A minibinder against Entamoeba proteasome assembly chaperone 3

A phenylalanine on one strand of proteasome assembly chaperone 3 from Entamoeba lay within reach of both helices of a 63-residue minibinder, whose variants are compared here. Every structure and effect was computed, through a comparison of predicted interfaces, and none was measured.

Target sequence: MASTKPSYSLIKGTEKQYTITTTISSDHLINVSITQYSDTQTMLICLSDCGCFSQWVVCTQTSTELRFGKSNSQNPFPTALSRQLFSLLGGVETLIVAIGIRNPSPEKLKLIASSIQRVLSSALHDISQQLPHLN

Starting binder sequence: NVEGLPKEKQLEYYEEEARKVSRKMQKVIESMNSSKSTERLKELTQEFLSLADKYKAVKRSLQ

Predicted complex (target, then binder):
Amino acid sequence: MASTKPSYSLIKGTEKQYTITTTISSDHLINVSITQYSDTQTMLICLSDCGCFSQWVVCTQTSTELRFGKSNSQNPFPTALSRQLFSLLGGVETLIVAIGIRNPSPEKLKLIASSIQRVLSSALHDISQQLPHLN
Amino acid sequence: NVEGLPKEKQLEYYEEEARKVSRKMQKVIESMNSSKSTERLKELTQEFLSLADKYKAVKRSLQ
Repeated sequence: MASTKPSYSLIKGTEKQYTITTTISSDHLINVSITQYSDTQTMLICLSDCGCFSQWVVCTQTSTELRFGKSNSQNPFPTALSRQLFSLLGGVETLIVAIGIRNPSPEKLKLIASSIQRVLSSALHDISQQLPHLN
Repeated sequence: NVEGLPKEKQLEYYEEEARKVSRKMQKVIESMNSSKSTERLKELTQEFLSLADKYKAVKRSLQ
């Protein structure tokens, strides 16, 4: 038991863009990508355990909107998850969340949000260590 | 041509096209290895948002 920190891959794009990929173990393996587009202050988070995305949410400081997929006012998993993910971010004007998650639940929402928080914390630390000479 | 279909069929069309883009995005994510992968993901994201806007417009017209 040498480590419990999250594993992820970092892919540097052009012009201060990057993508972080990881997986989250749940009832199914959830594939995760997190992409920062610094030129538009936009972040894209893609979450899928089924090979597609059935719901898309767009968040800003003032709104959270399900842009694609069926809404469920009694069980607002996609908008609740997306708003919580937005609250983890600094310097982002727009968050886009693409979601394809089977069997949504509050427990799965908490698992996903905490896992992404840990991955972002680790990746941002590594980015600052890898790119300080490019300031 | 799609615009000539009943609105339920338009929704089905945009949903299927979005699913196709989603599968392409998944394949890019699974094989991410370069800045070209990040650029491709940006292109696919823009395509997906265009489809989502069209889906939303048709859905609003049903209310």

That phenylalanine, target F68, touched E15 and A18 of the binder's first helix and F48, A52 and Y55 of its second. The site continued across target W56 and F53 to the strands bearing I11, T19 and Y37. Each design below changed the binder alone and was compared with its parent, the best design up to that point.

The first design combined S22K in the first helix with F48L in the second, and it was predicted to bind far worse than the start. Binder S22 had rested against target F53 and hydrogen-bonded to its backbone, while binder F48 had packed against target W56 and F68. Lysine is much longer than serine, and leucine lacks a flat aromatic face, so either could have spoiled the fit. No reliable placement of the binder emerged to tell them apart.

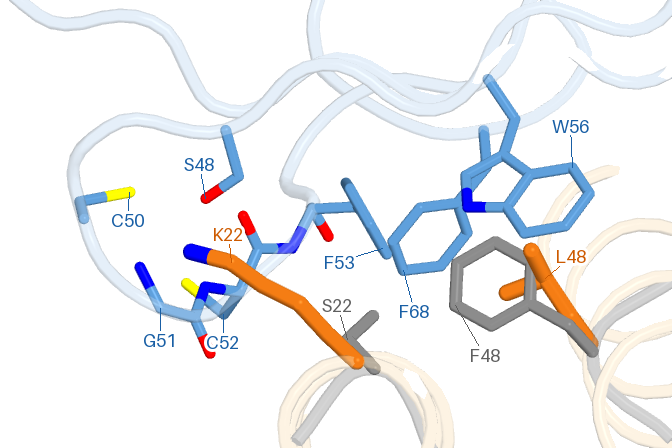
S22K and F48L are overlaid on the parent's pose near target F53, W56 and F68, with old side chains gray, new ones orange and target residues blue. Only one of the repeated predictions is pictured each time, with dashes for its possible hydrogen bonds; the text follows the consensus of the predictions, so the two can differ.

With E15L, T38I and K56I, the binder was far more likely to bind, by the model. T38, in its second helix, had only grazed the target, whereas I38 packed against target I11, Y18, T19 and Y37 and made a backbone hydrogen bond to Y37. Binder L15 kept the contact with target F68, and I56 gave up the salt bridge to target E65. A larger nonpolar side chain settling onto the strands was the likeliest source of the gain, although T38I was not tested alone. This design became the parent.

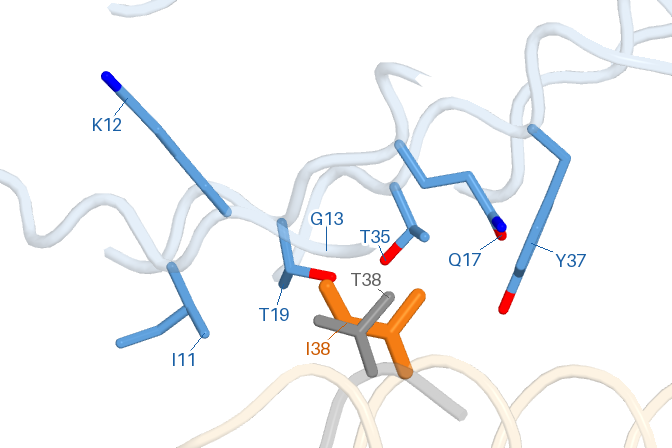
T38I is shown among target I11, Q17, T19 and Y37.

Pairing I29T with S35A made predicted binding far worse. I29, in the binder's first helix, had covered target S33, C46 and F53, and binder S35 had sat against target G13. The model could not place the variant with confidence. Threonine would offer a smaller, more polar surface to a largely nonpolar patch, though the loss of the serine hydroxyl may also have mattered.

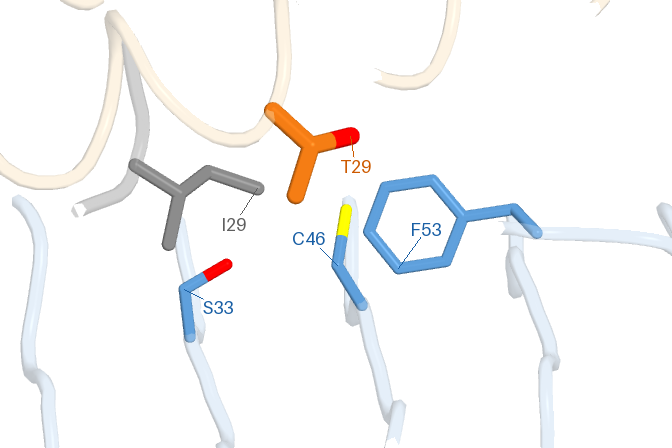
I29T is overlaid on the parent's pose beside target S33, C46 and F53.

A design carrying L15F, I29V and I38V was much less likely to bind, by the model, and its position on the target was uncertain. Each valine removed a carbon from an isoleucine that had been well packed, one by target C46 and F53, the other by target T19 and Y37. Phenylalanine meanwhile added bulk where binder L15 had met target F68. Lost packing and crowding were both plausible causes.

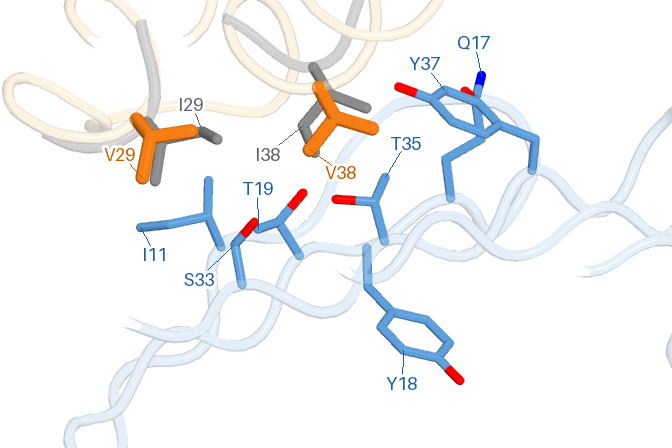
I38V and I29V are overlaid on the parent's pose near target I11, T19, S33 and Y37.

E39K and A52L, both in the second helix, gave a design predicted to bind far worse. In the parent, binder E39 had only brushed target T14 and Q17, while binder A52 lay against target F68. Reversing a charge or enlarging a closely placed side chain might have disturbed the interface, but there was no dependable complex to inspect.

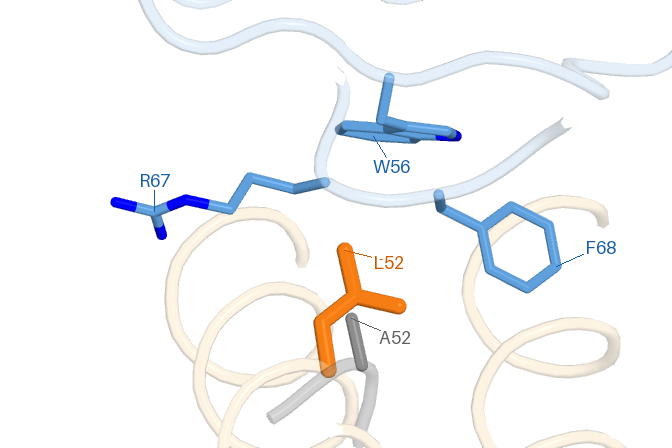
A52L is shown with target W56, R67 and F68.

The model rated the combination of L15Y, M32H and S34R far less likely to bind. M32, in the binder's loop, had packed against target I11 and T19, whereas histidine met T21 instead. Binder Y15 still touched target F68, and R34 stayed as marginal as the serine. Elsewhere, binder S35 lost target G13 and binder T45 lost target W56. The pattern suggested that a polar ring was a poor substitute for flexible methionine, without excluding the other changes.

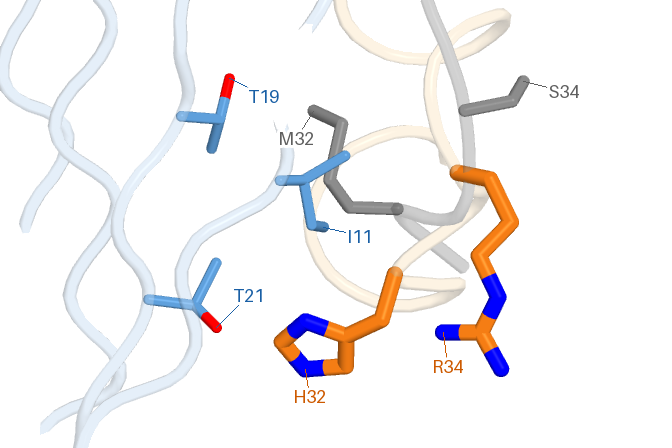
M32H and S34R appear beside target I11, T19 and T21.

When N33Y accompanied I38V, the binder was predicted to bind much worse. Its loop position 33 hardly reached target I11 with either side chain. Binder V38 packed against target I11 and G13 but lost Y18, T19 and Y37, along with the backbone hydrogen bond. A new hydrogen bond from binder E39 to target T14 apparently did not compensate, and valine seemed too short to span these strands.

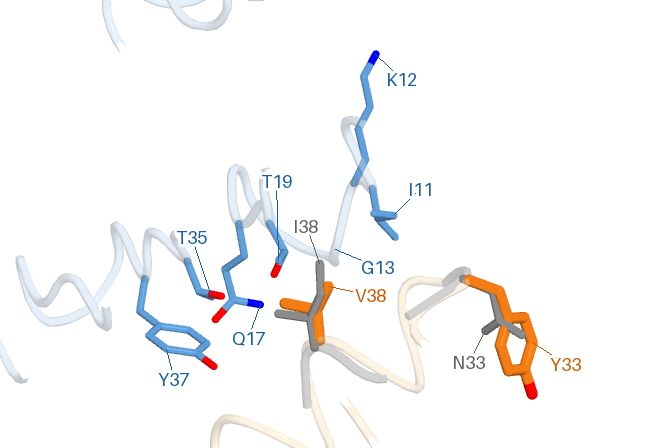
I38V and N33Y are shown with target I11, G13, T19 and Y37.

F48L together with D53Y left the binder far less likely to bind, by the model. The changes removed the ring that had met target W56 and F68 and the carboxylate that had paired with target R67. No trustworthy arrangement was found, as with the earlier F48L design. That repetition cast suspicion on the leucine, although it had a companion change each time.

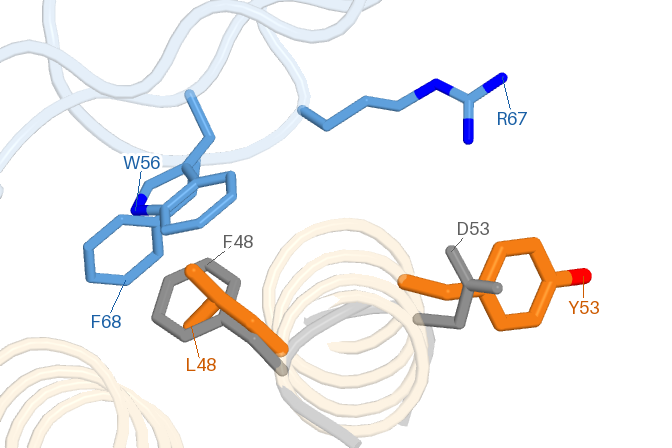
F48L and D53Y appear with target W56, R67 and F68.

Predicted binding was far worse with R23K and F48Y. Binder Y48 retained the packing against target W56 and F68 and added a hydrogen bond to the backbone of target F53. Binder K23 skimmed target G51 and C52, where arginine had made no steady contact, and binder S22 gained packing against target F53. These contacts did not explain the result. One possibility was that burying the tyrosine hydroxyl cost more than its hydrogen bond returned.

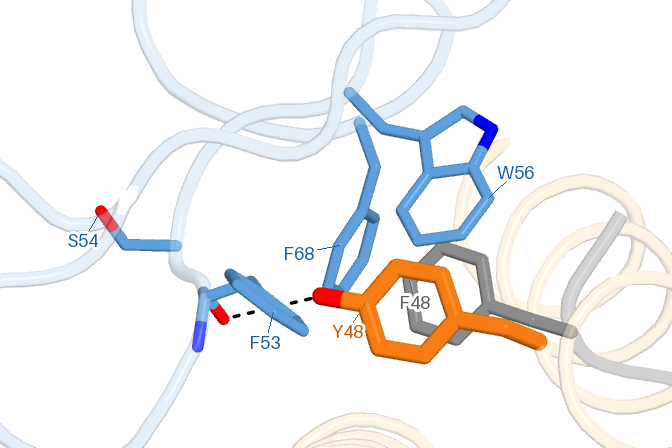
F48Y is shown among target F53, S54, W56 and F68.

The design with L41R and F48W was predicted to bind far worse than its parent, and it sat differently on the target. Binder L41 had packed against target L44, whereas arginine reached the target's G51 and C52 and hydrogen-bonded to the C50 backbone. Binder W48 met target L44, F53, W56 and A98 but left F68. The larger ring, the new charge or both may have been incompatible with the original seating.

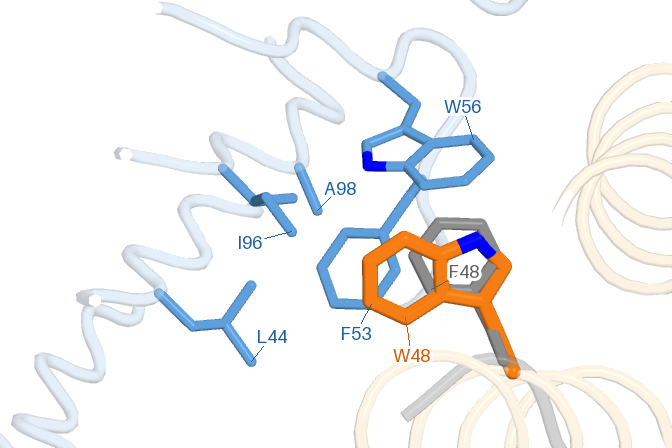
F48W is shown near target L44, F53, W56 and A98, with the parent overlaid on the variant's pose.

Introducing I29Y and A52Q made binding much less likely, by the model. Both put larger, more polar side chains at packed positions, the first facing target S33, C46 and F53 and the second facing target F68. Crowding was a reasonable inference, though the complex was too uncertain to show it. Designs with threonine, valine and tyrosine at binder position 29 had now all fared poorly, each alongside other changes.

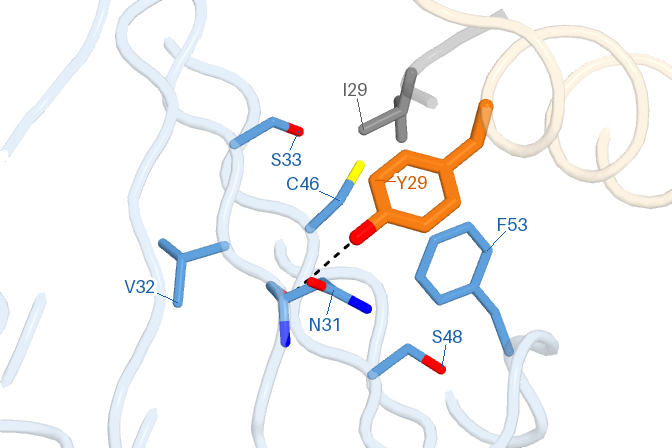
I29Y appears beside target S33, C46, S48 and F53.

L15E and K42R produced a design predicted to bind better. Binder E15, the starting residue, touched target F68 as leucine had. Binder R42 kept the lysine's packing and backbone hydrogen bond with target Y37 and its salt bridge to target D39. Elsewhere, binder S22 gained packing against target F53, and binder T45 lost target W56. Arginine's broad, flat charged group may suit a neighboring ring and carboxylate, but such similar contacts left the gain unexplained. Both changes passed into the new parent.

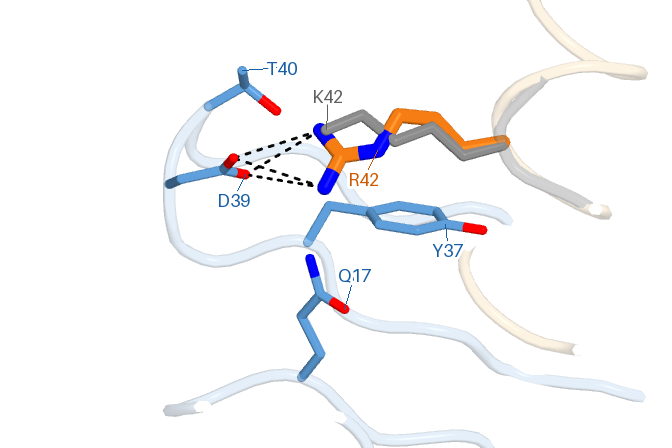
K42R is shown with target Q17, Y37, D39 and T40.

By the model, S22Y with S34V was far less likely to bind. Binder S34 had scarcely touched target I11, while binder S22 had been close enough to hydrogen-bond to the backbone of target F53. The variant found no convincing placement. As with lysine earlier, a large side chain probably did not fit where serine had, although the loop change could have contributed.

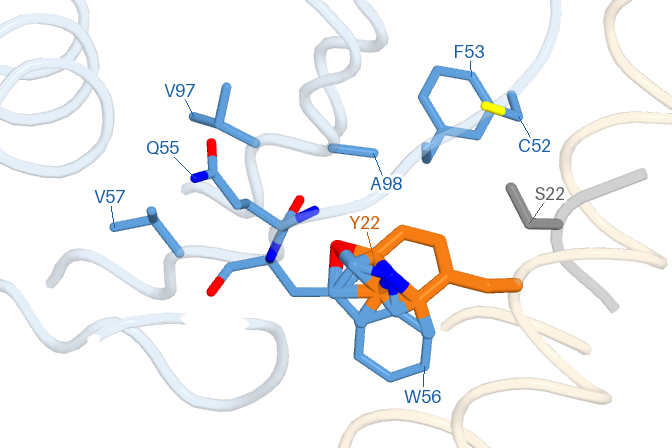
S22Y appears among target C52, F53, Q55 and W56.

Combining I38M with A52L led to much worse predicted binding. Binder M38 kept the backbone hydrogen bond to target Y37 and reached target K12 and G13, but no longer packed against Y37. Binder L52 pressed against target R67 and F68, which alanine had touched only lightly in this parent. The added contacts evidently did not ensure a better fit. Methionine's flexibility, the lost Y37 packing or crowding by leucine might each have been responsible.

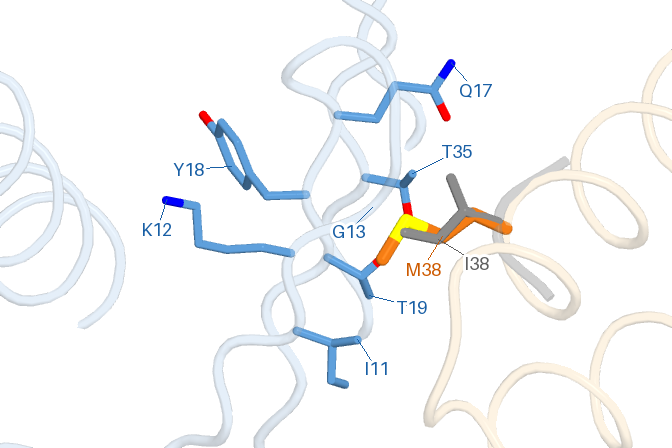
I38M is shown with target I11, K12, G13, Q17, Y18 and T19.

A design bearing Q26G and I56K was more likely to bind, by the model. Binder K56 restored the salt bridge to target E65, replacing isoleucine's packing against target R67. Binder Q26 had hydrogen-bonded to target S48 and packed against target G51 and F53, while glycine merely grazed F53. Binder T45 gained target L44 and W56, and binder L49 also gained W56, as binder A18 and S22 lost their packing against target F68 and F53, respectively. The charge pair may have helped, or removing the glutamine may have let the second helix settle closer. This design became the parent.

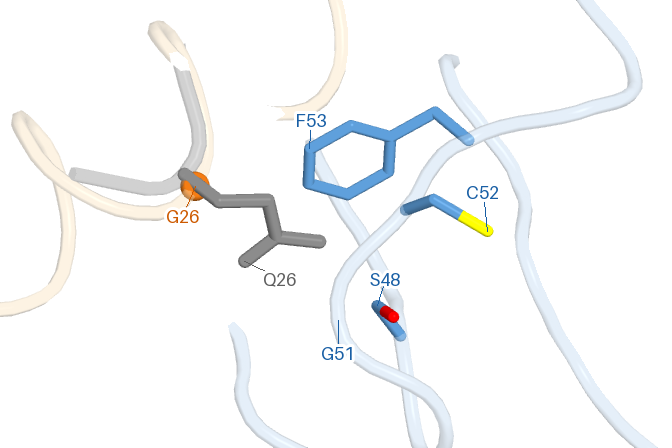
Q26G appears beside target S48, G51, C52 and F53.

With M32N and L41V, the binder was predicted to bind worse. Its N32 made no lasting contact where methionine had covered target I11 and T19, and its V41 only just reached target Y37 and L44. Binder T45 lost target L44 and binder L49 lost target W56, although binder A18 regained target F68. Both changes shortened nonpolar side chains, so reduced packing was the probable cause.

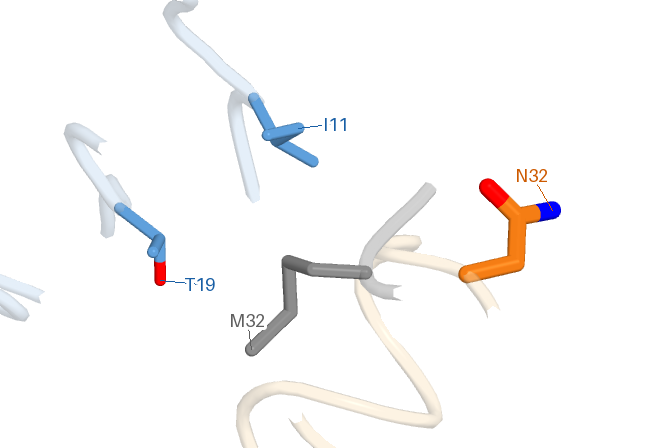
M32N is shown with target I11 and T19.

The best design overall was therefore the one that introduced Q26G and I56K. Because positions 15 and 56 had returned to their original residues, it differed from the start only by Q26G, T38I and K42R. It was predicted to bind far better than the start, and its interface was modelled with confidence.

Final binder sequence: NVEGLPKEKQLEYYEEEARKVSRKMGKVIESMNSSKSIERLRELTQEFLSLADKYKAVKRSLQ

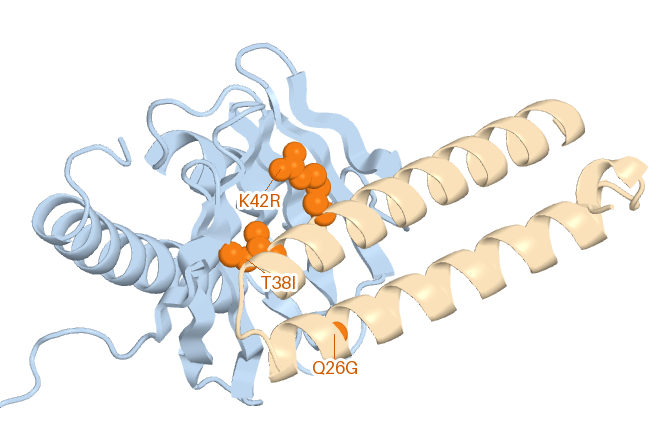
The whole final complex is shown with the target pale blue, the binder pale orange and the side chains that differ from the start as orange spheres.

The predictions favored closely fitted nonpolar side chains along this site, with the caution that every change was tested in company. On the binder, these were phenylalanine at 48 against target W56 and F68, isoleucine at 29 against target C46 and F53, and isoleucine at 38 across target I11, T19 and Y37. Methionine at 32 and leucine at 41 extended that surface to target I11 and L44. Small residues suited the close approaches, with serine at binder position 22, alanine at 52 and possibly glycine at 26. Around this core, binder R42, D53 and K56 paired with target D39, R67 and E65, respectively. The predictions disfavored designs that enlarged binder positions 22 or 52, replaced either isoleucine, put polar residues at 32, or exchanged F48 for a smaller, larger or hydroxyl-bearing side chain, even when new contacts appeared.